# Side-chain changes in a minibinder against a TlpA family reductase

The target is a TlpA family protein disulfide reductase from Gammaproteobacteria.

Target sequence: MKLLYSFLFLFCFSTIASETAPTPAQALNLAQYQGKVVLLDFWASWCGPCRQSFPWLNQMQQKYRDQGLVIIAINEDEERADAMQFLQKYPAQFSLVFDPQGELASHYQLQGMPTSIFLDRTGQIRFSHAGFFTAKTQDYEHEIQQLLQEDTK

The binder is a helical miniprotein of 91 residues.

Starting sequence: MSDAEKVRAYTRMFRRLTRFAERQGLLEDPENRRMLEFFQRRFRAARRSADPARRARAVLRRAALYFGNLDDPEIRAFVRDLLAEIDEVDQ

Folding the sequences together gives this model.
Amino acid sequence: MKLLYSFLFLFCFSTIASETAPTPAQALNLAQYQGKVVLLDFWASWCGPCRQSFPWLNQMQQKYRDQGLVIIAINEDEERADAMQFLQKYPAQFSLVFDPQGELASHYQLQGMPTSIFLDRTGQIRFSHAGFFTAKTQDYEHEIQQLLQEDTK
Amino acid sequence: MSDAEKVRAYTRMFRRLTRFAERQGLLEDPENRRMLEFFQRRFRAARRSADPARRARAVLRRAALYFGNLDDPEIRAFVRDLLAEIDEVDQ
């Protein structure tokens, strides 16, 4: 009784499909937020004022989530581990996008860190703030409220 | 421009950033000194990397952005102009 199995095991050539990870722009995917007010927060672990902004951003996301605020924090660290270390101390209760090559920072022409960019319900940039100043948080929140009160249909 | 020429340009720009920070008194703050030293180490490592022009550019941009968060018009103008020069080198 001869069993010839010598050629029925296909080599699974798993080409490791080079699944390119999504670009930061693809991960951001702003089209999914039509009708929402979007706050883009550019941050990094080396950014001193970002330690102050994160608790405030958590408060804003919690306060205005049901009114249509979406906060997306865009990380500018080259090494993900540095970002994760920061997040252990300053947790985020909002979405995160990682931009390790700085493509989003360049696209939005950042001039400093942190930077906040406020998009209205139609996706248009309405406000842009370089730096985070605790003395101005009432003004920042007023701008959020203004954009949330606007109707896009 | 060759990658070697780009790296030399980025190196000159990093020295200009360092001298500017010294002239503005920014390095009297220990956090600013520590962070400039951090970026300097990353810049040296970038020059030795497999893709030195791209990585050196990225480190230089991050160092510029670090100082660009200061609410000082002269510092913001310097950072704006430096970022524009970095972009011109990359063309």

The site consists mostly of target loops, which present the aromatic Trp46, an acidic run from Glu76 to Glu79, and the stretches Asp99 to Gly102 and Leu110 to Met113. All structures and binding effects here come from computer models, not measurements. Each mutant is made from the running best and compared with it, beginning with the starting design.

## R80Y

Binder Arg80, in helix 4, rests against target Gln111. What happens with an aromatic ring in its place?

Result: The predicted effect is negative. Tyrosine still lies against Gln111, but a salt bridge elsewhere, from binder Glu31 to target Arg51, disappears. The local contacts do not explain the decline.

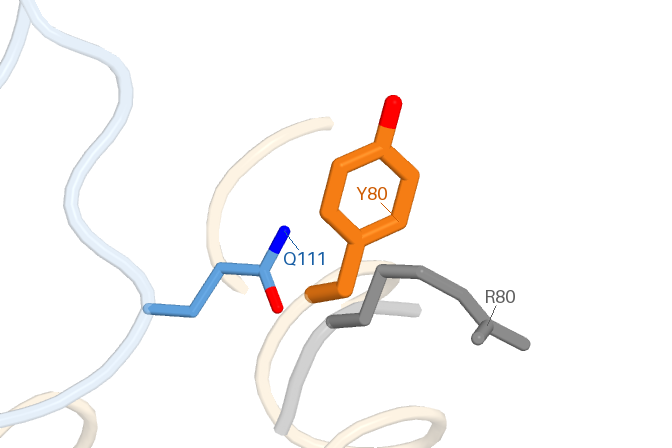
R80Y beside target Gln111, with the old side chain in gray, the new one in orange and the target in blue. Dashes in these pictures mark polar contacts in a single prediction; the text follows the consensus of the predictions, so the two can differ.

## R42I

In helix 2, binder Arg42 forms salt bridges with target Glu78 and Asp82. Can a hydrophobic isoleucine serve here?

Result: This change has a negative predicted effect. The binder adopts a different pose, with Ile42 against target Gly102, Ala105 and Ser106. The charge pairs probably help hold the original orientation.

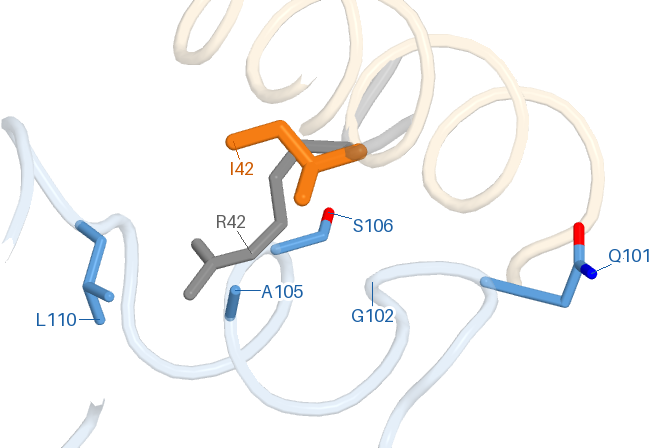
R42I, with the old binder laid onto the new pose, near target Gly102, Ala105 and Ser106.

## Y66E

Binder Tyr66, in helix 3, leans on target Trp46. What follows when its ring gives way to a carboxylate?

Result: The predicted effect is strongly negative. The pose shifts, and Glu66 only grazes target Met113. A small charged group is likely a poor replacement for the broad ring that covers the tryptophan.

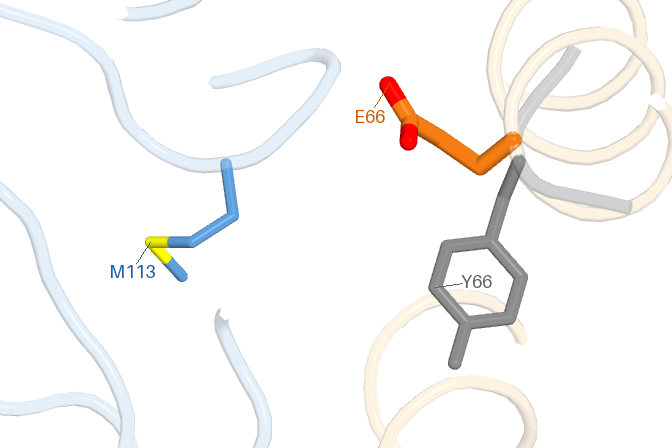
Y66E near target Met113, with the old binder superimposed on the new pose.

## R62K

Binder Arg62, in helix 3, contacts target Trp46 and Glu78 and hydrogen-bonds to the backbone of Glu76 and Pro100. How does lysine compare?

Result: The prediction is essentially neutral, so arginine stays. Lysine keeps both backbone bonds and lies against Trp46 and Glu76, suggesting that either long, positively charged side chain can do this job.

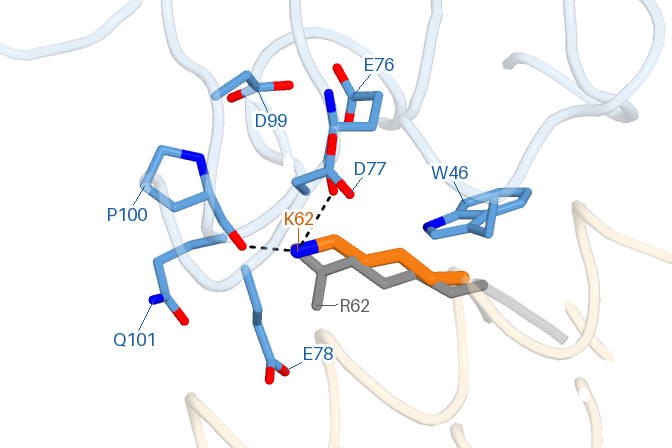
R62K among target Trp46, Glu76, Glu78 and Pro100.

## L83M

Binder Leu83, in helix 4, sits against target Gln111. Does it matter if the side chain becomes an unbranched methionine?

Result: It does, and the predicted effect is negative. Met83 makes only glancing contact with target Leu110 and Gln111. Leucine's compact branch may fit this surface more snugly than a flexible chain.

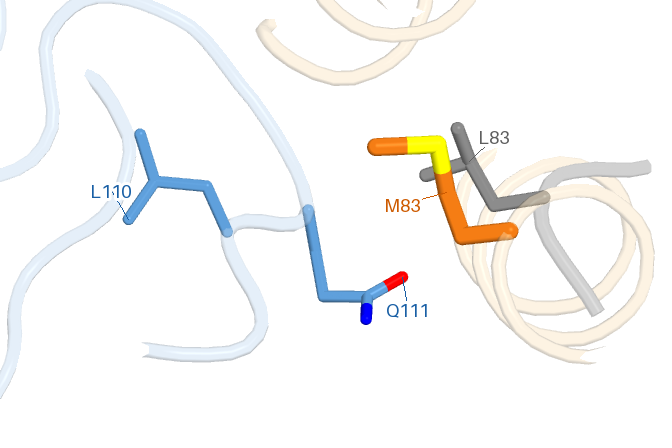
L83M beside target Leu110 and Gln111.

## R76K

From helix 4, binder Arg76 donates a hydrogen bond to the backbone of target Ala130. What does the shorter lysine do here?

Result: Predicted binding is about unchanged, and the starting design remains the running best. Lys76 finds no lasting partner, so the bond to Ala130 appears to contribute little.

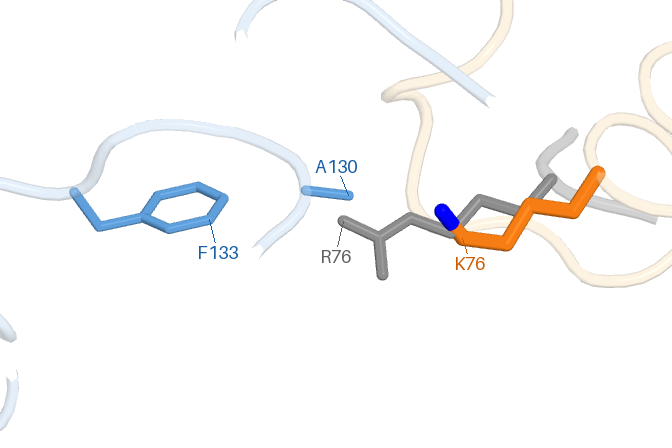
R76K near target Ala130 and Phe133.

## N69G

Binder Asn69, in helix 3, touches target Met113 and hydrogen-bonds to its backbone. What comes of removing the side chain altogether?

Result: The predicted effect is positive, and this mutant becomes the running best. Gly69 lightly brushes target Gly112, Met113, Gly131 and Phe133. Perhaps asparagine crowds this spot, or its hydrogen bond fails to repay the cost of shedding water.

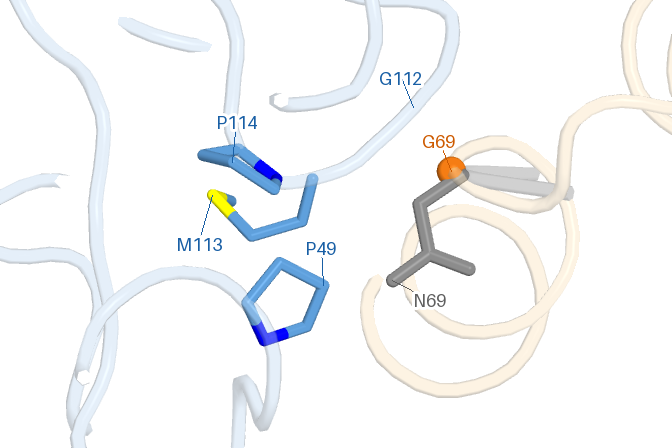
N69G with target Pro49, Gly112, Met113 and Pro114.

## G68L

Next door, binder Gly68 just skims target Gln111, Gly112, Met113 and Ala130. How does a leucine fare in that space?

Result: A strongly negative effect is predicted, and the modelled binder has no reliable placement on the target. The likely cause is crowding, since glycine allows a close approach that leucine would block.

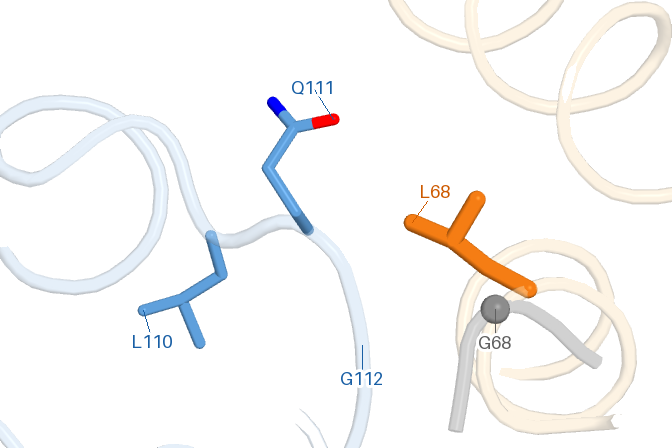
G68L with target Leu110, Gln111 and Gly112.

## R54T

In the running best, binder Arg54 of helix 3 makes only faint contact with target Gln101. What if it shrinks to an uncharged threonine?

Result: The predicted effect is neutral, and the change is not kept. Thr54 touches Gln101 just as lightly, so neither length nor charge seems to count for much here.

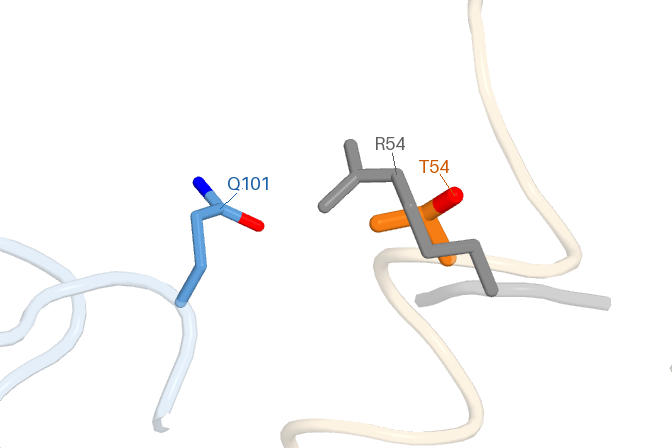
R54T beside target Gln101.

## R42E

Binder Arg42 pairs with target Glu78 in the running best. What does reversing its charge do?

Result: The prediction comes out negative. Glu42 holds no consistent contact and is probably repelled by the nearby acids. Like isoleucine, it cannot form the salt bridges that arginine makes there.

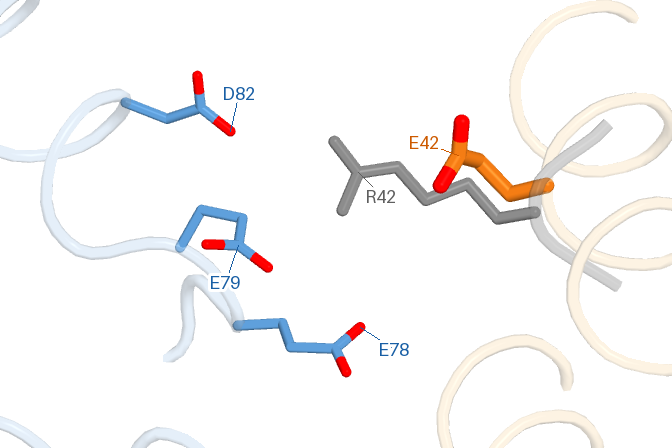
R42E near target Glu78, Glu79 and Asp82.

## F38Y

Binder Phe38, in helix 2, lies against target Trp46. Does adding a hydroxyl to the ring make a difference?

Result: Hardly any is predicted, and phenylalanine stays. Tyr38 has only slight contact with target Trp46 and Asp82, which suggests that close packing at this position is not essential.

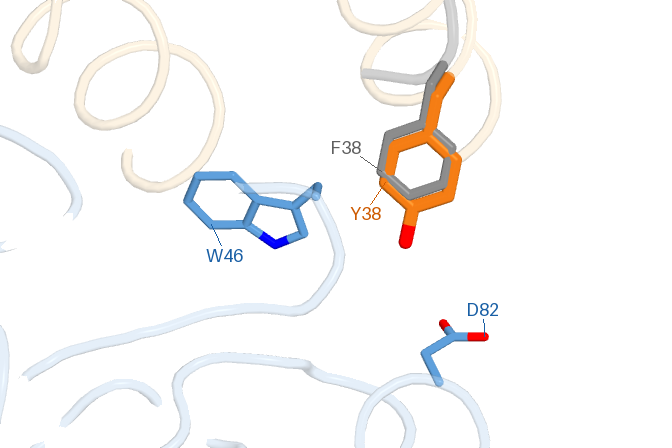
F38Y with target Trp46 and Asp82.

## A58L

Binder Ala58, in helix 3, has no regular contact with the target. What happens when it grows into leucine?

Result: The change is predicted to be positive and joins N69G in the running best. Leu58 reaches target Gln101 and settles against it, plausibly filling space that alanine leaves empty.

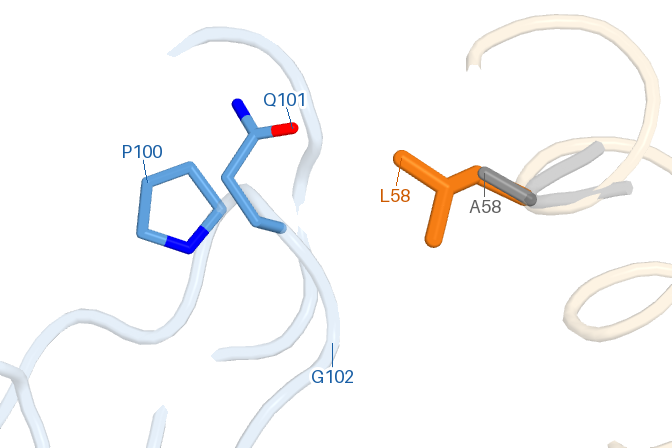
A58L beside target Pro100, Gln101 and Gly102.

## L58S

Binder Leu58 now rests on target Gln101. How does a small, polar serine compare?

Result: Its predicted effect is negative, so leucine is retained. Ser58 trades the packing for a hydrogen bond to target Glu78. That bond must compete with water and is probably worth less than the surface leucine buries.

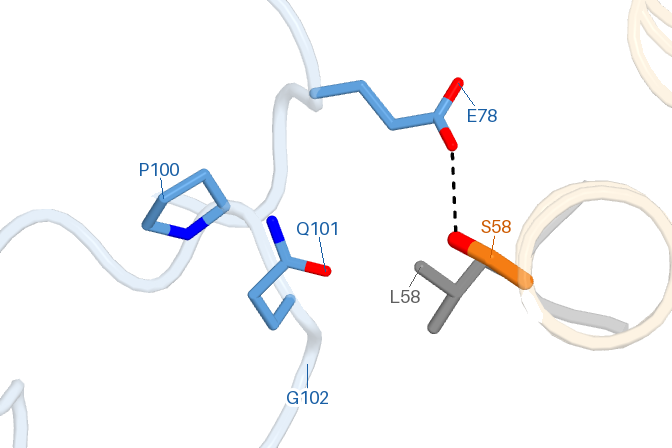
L58S with target Glu78, Pro100, Gln101 and Gly102.

## A45R

Binder Ala45, in helix 2, has no stable partner on the target. What does an arginine bring?

Result: The predicted effect is neutral, and alanine stays. Arg45 does form salt bridges with target Glu78 and Glu79, but the cost of desolvating and ordering a long side chain may cancel their benefit.

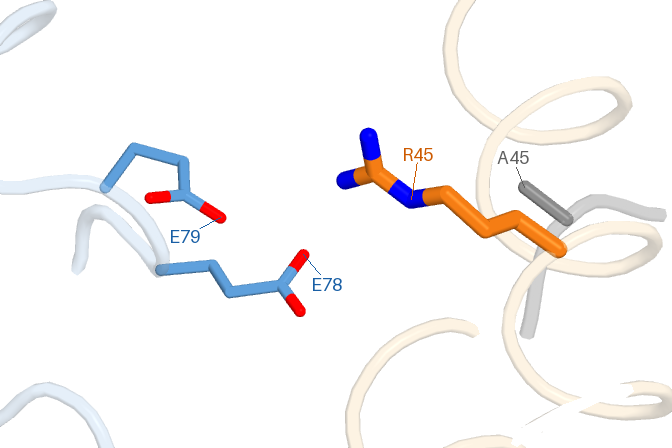
A45R near target Glu78 and Glu79.

## M35I

Binder Met35, in helix 2, presses against target Trp46. How does the shorter, branched isoleucine behave?

Result: A positive predicted effect makes this mutant the running best. Ile35 still contacts Trp46. Elsewhere, binder Glu31 regains its salt bridge with target Arg51, and binder Arg62 gains one with target Glu76 while losing its packing against Glu78. The stiffer side chain may seat the helices more favorably.

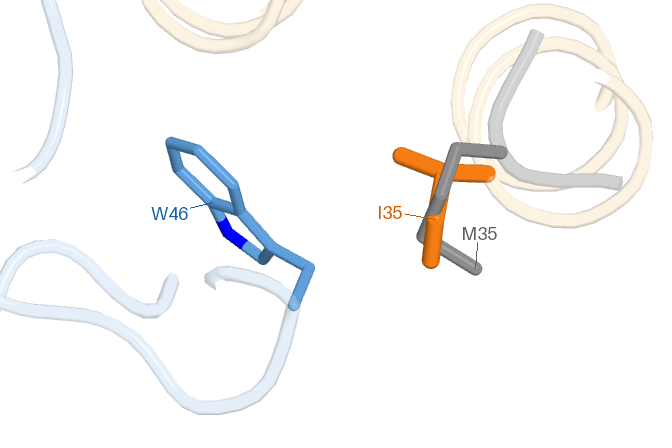
M35I beside target Trp46.

## M35I/A58L/N69G

The overall best design carries these three changes, and their combined predicted effect relative to the start is strongly positive. Its interface is modelled with confidence.

Final sequence: MSDAEKVRAYTRMFRRLTRFAERQGLLEDPENRRILEFFQRRFRAARRSADPARRARLVLRRAALYFGGLDDPEIRAFVRDLLAEIDEVDQ

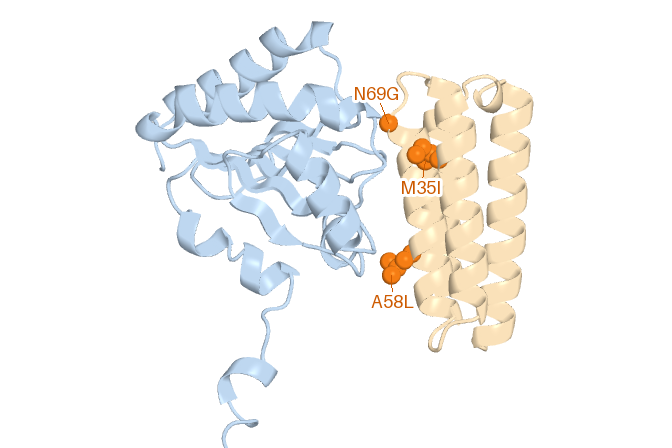
The final complex, with the target in pale blue, the binder in pale orange and side chains that differ from the start as orange spheres.

## What does this target want from a binder?

The predictions favor a nonpolar cover for target Trp46, built from binder Ile35, Phe38, Phe39 and Tyr66. Toward the acidic loop, they favor arginine at binder position 42 and accept arginine or lysine at 62. Leucines at 58 and 83 suit target Gln101 and Gln111, respectively. Glycines at 68 and 69 are preferred beside the target's Met113 loop, where binder Leu65, never varied, supplies packing and a backbone hydrogen bond.

The largest predicted penalties come from glutamate at binder position 66 and leucine at 68. Isoleucine or glutamate at 42, serine at 58, tyrosine at 80 and methionine at 83 are also best avoided. The changes tried at 38, 45, 54 and 76 make little predicted difference, even where they add salt bridges or remove a hydrogen bond.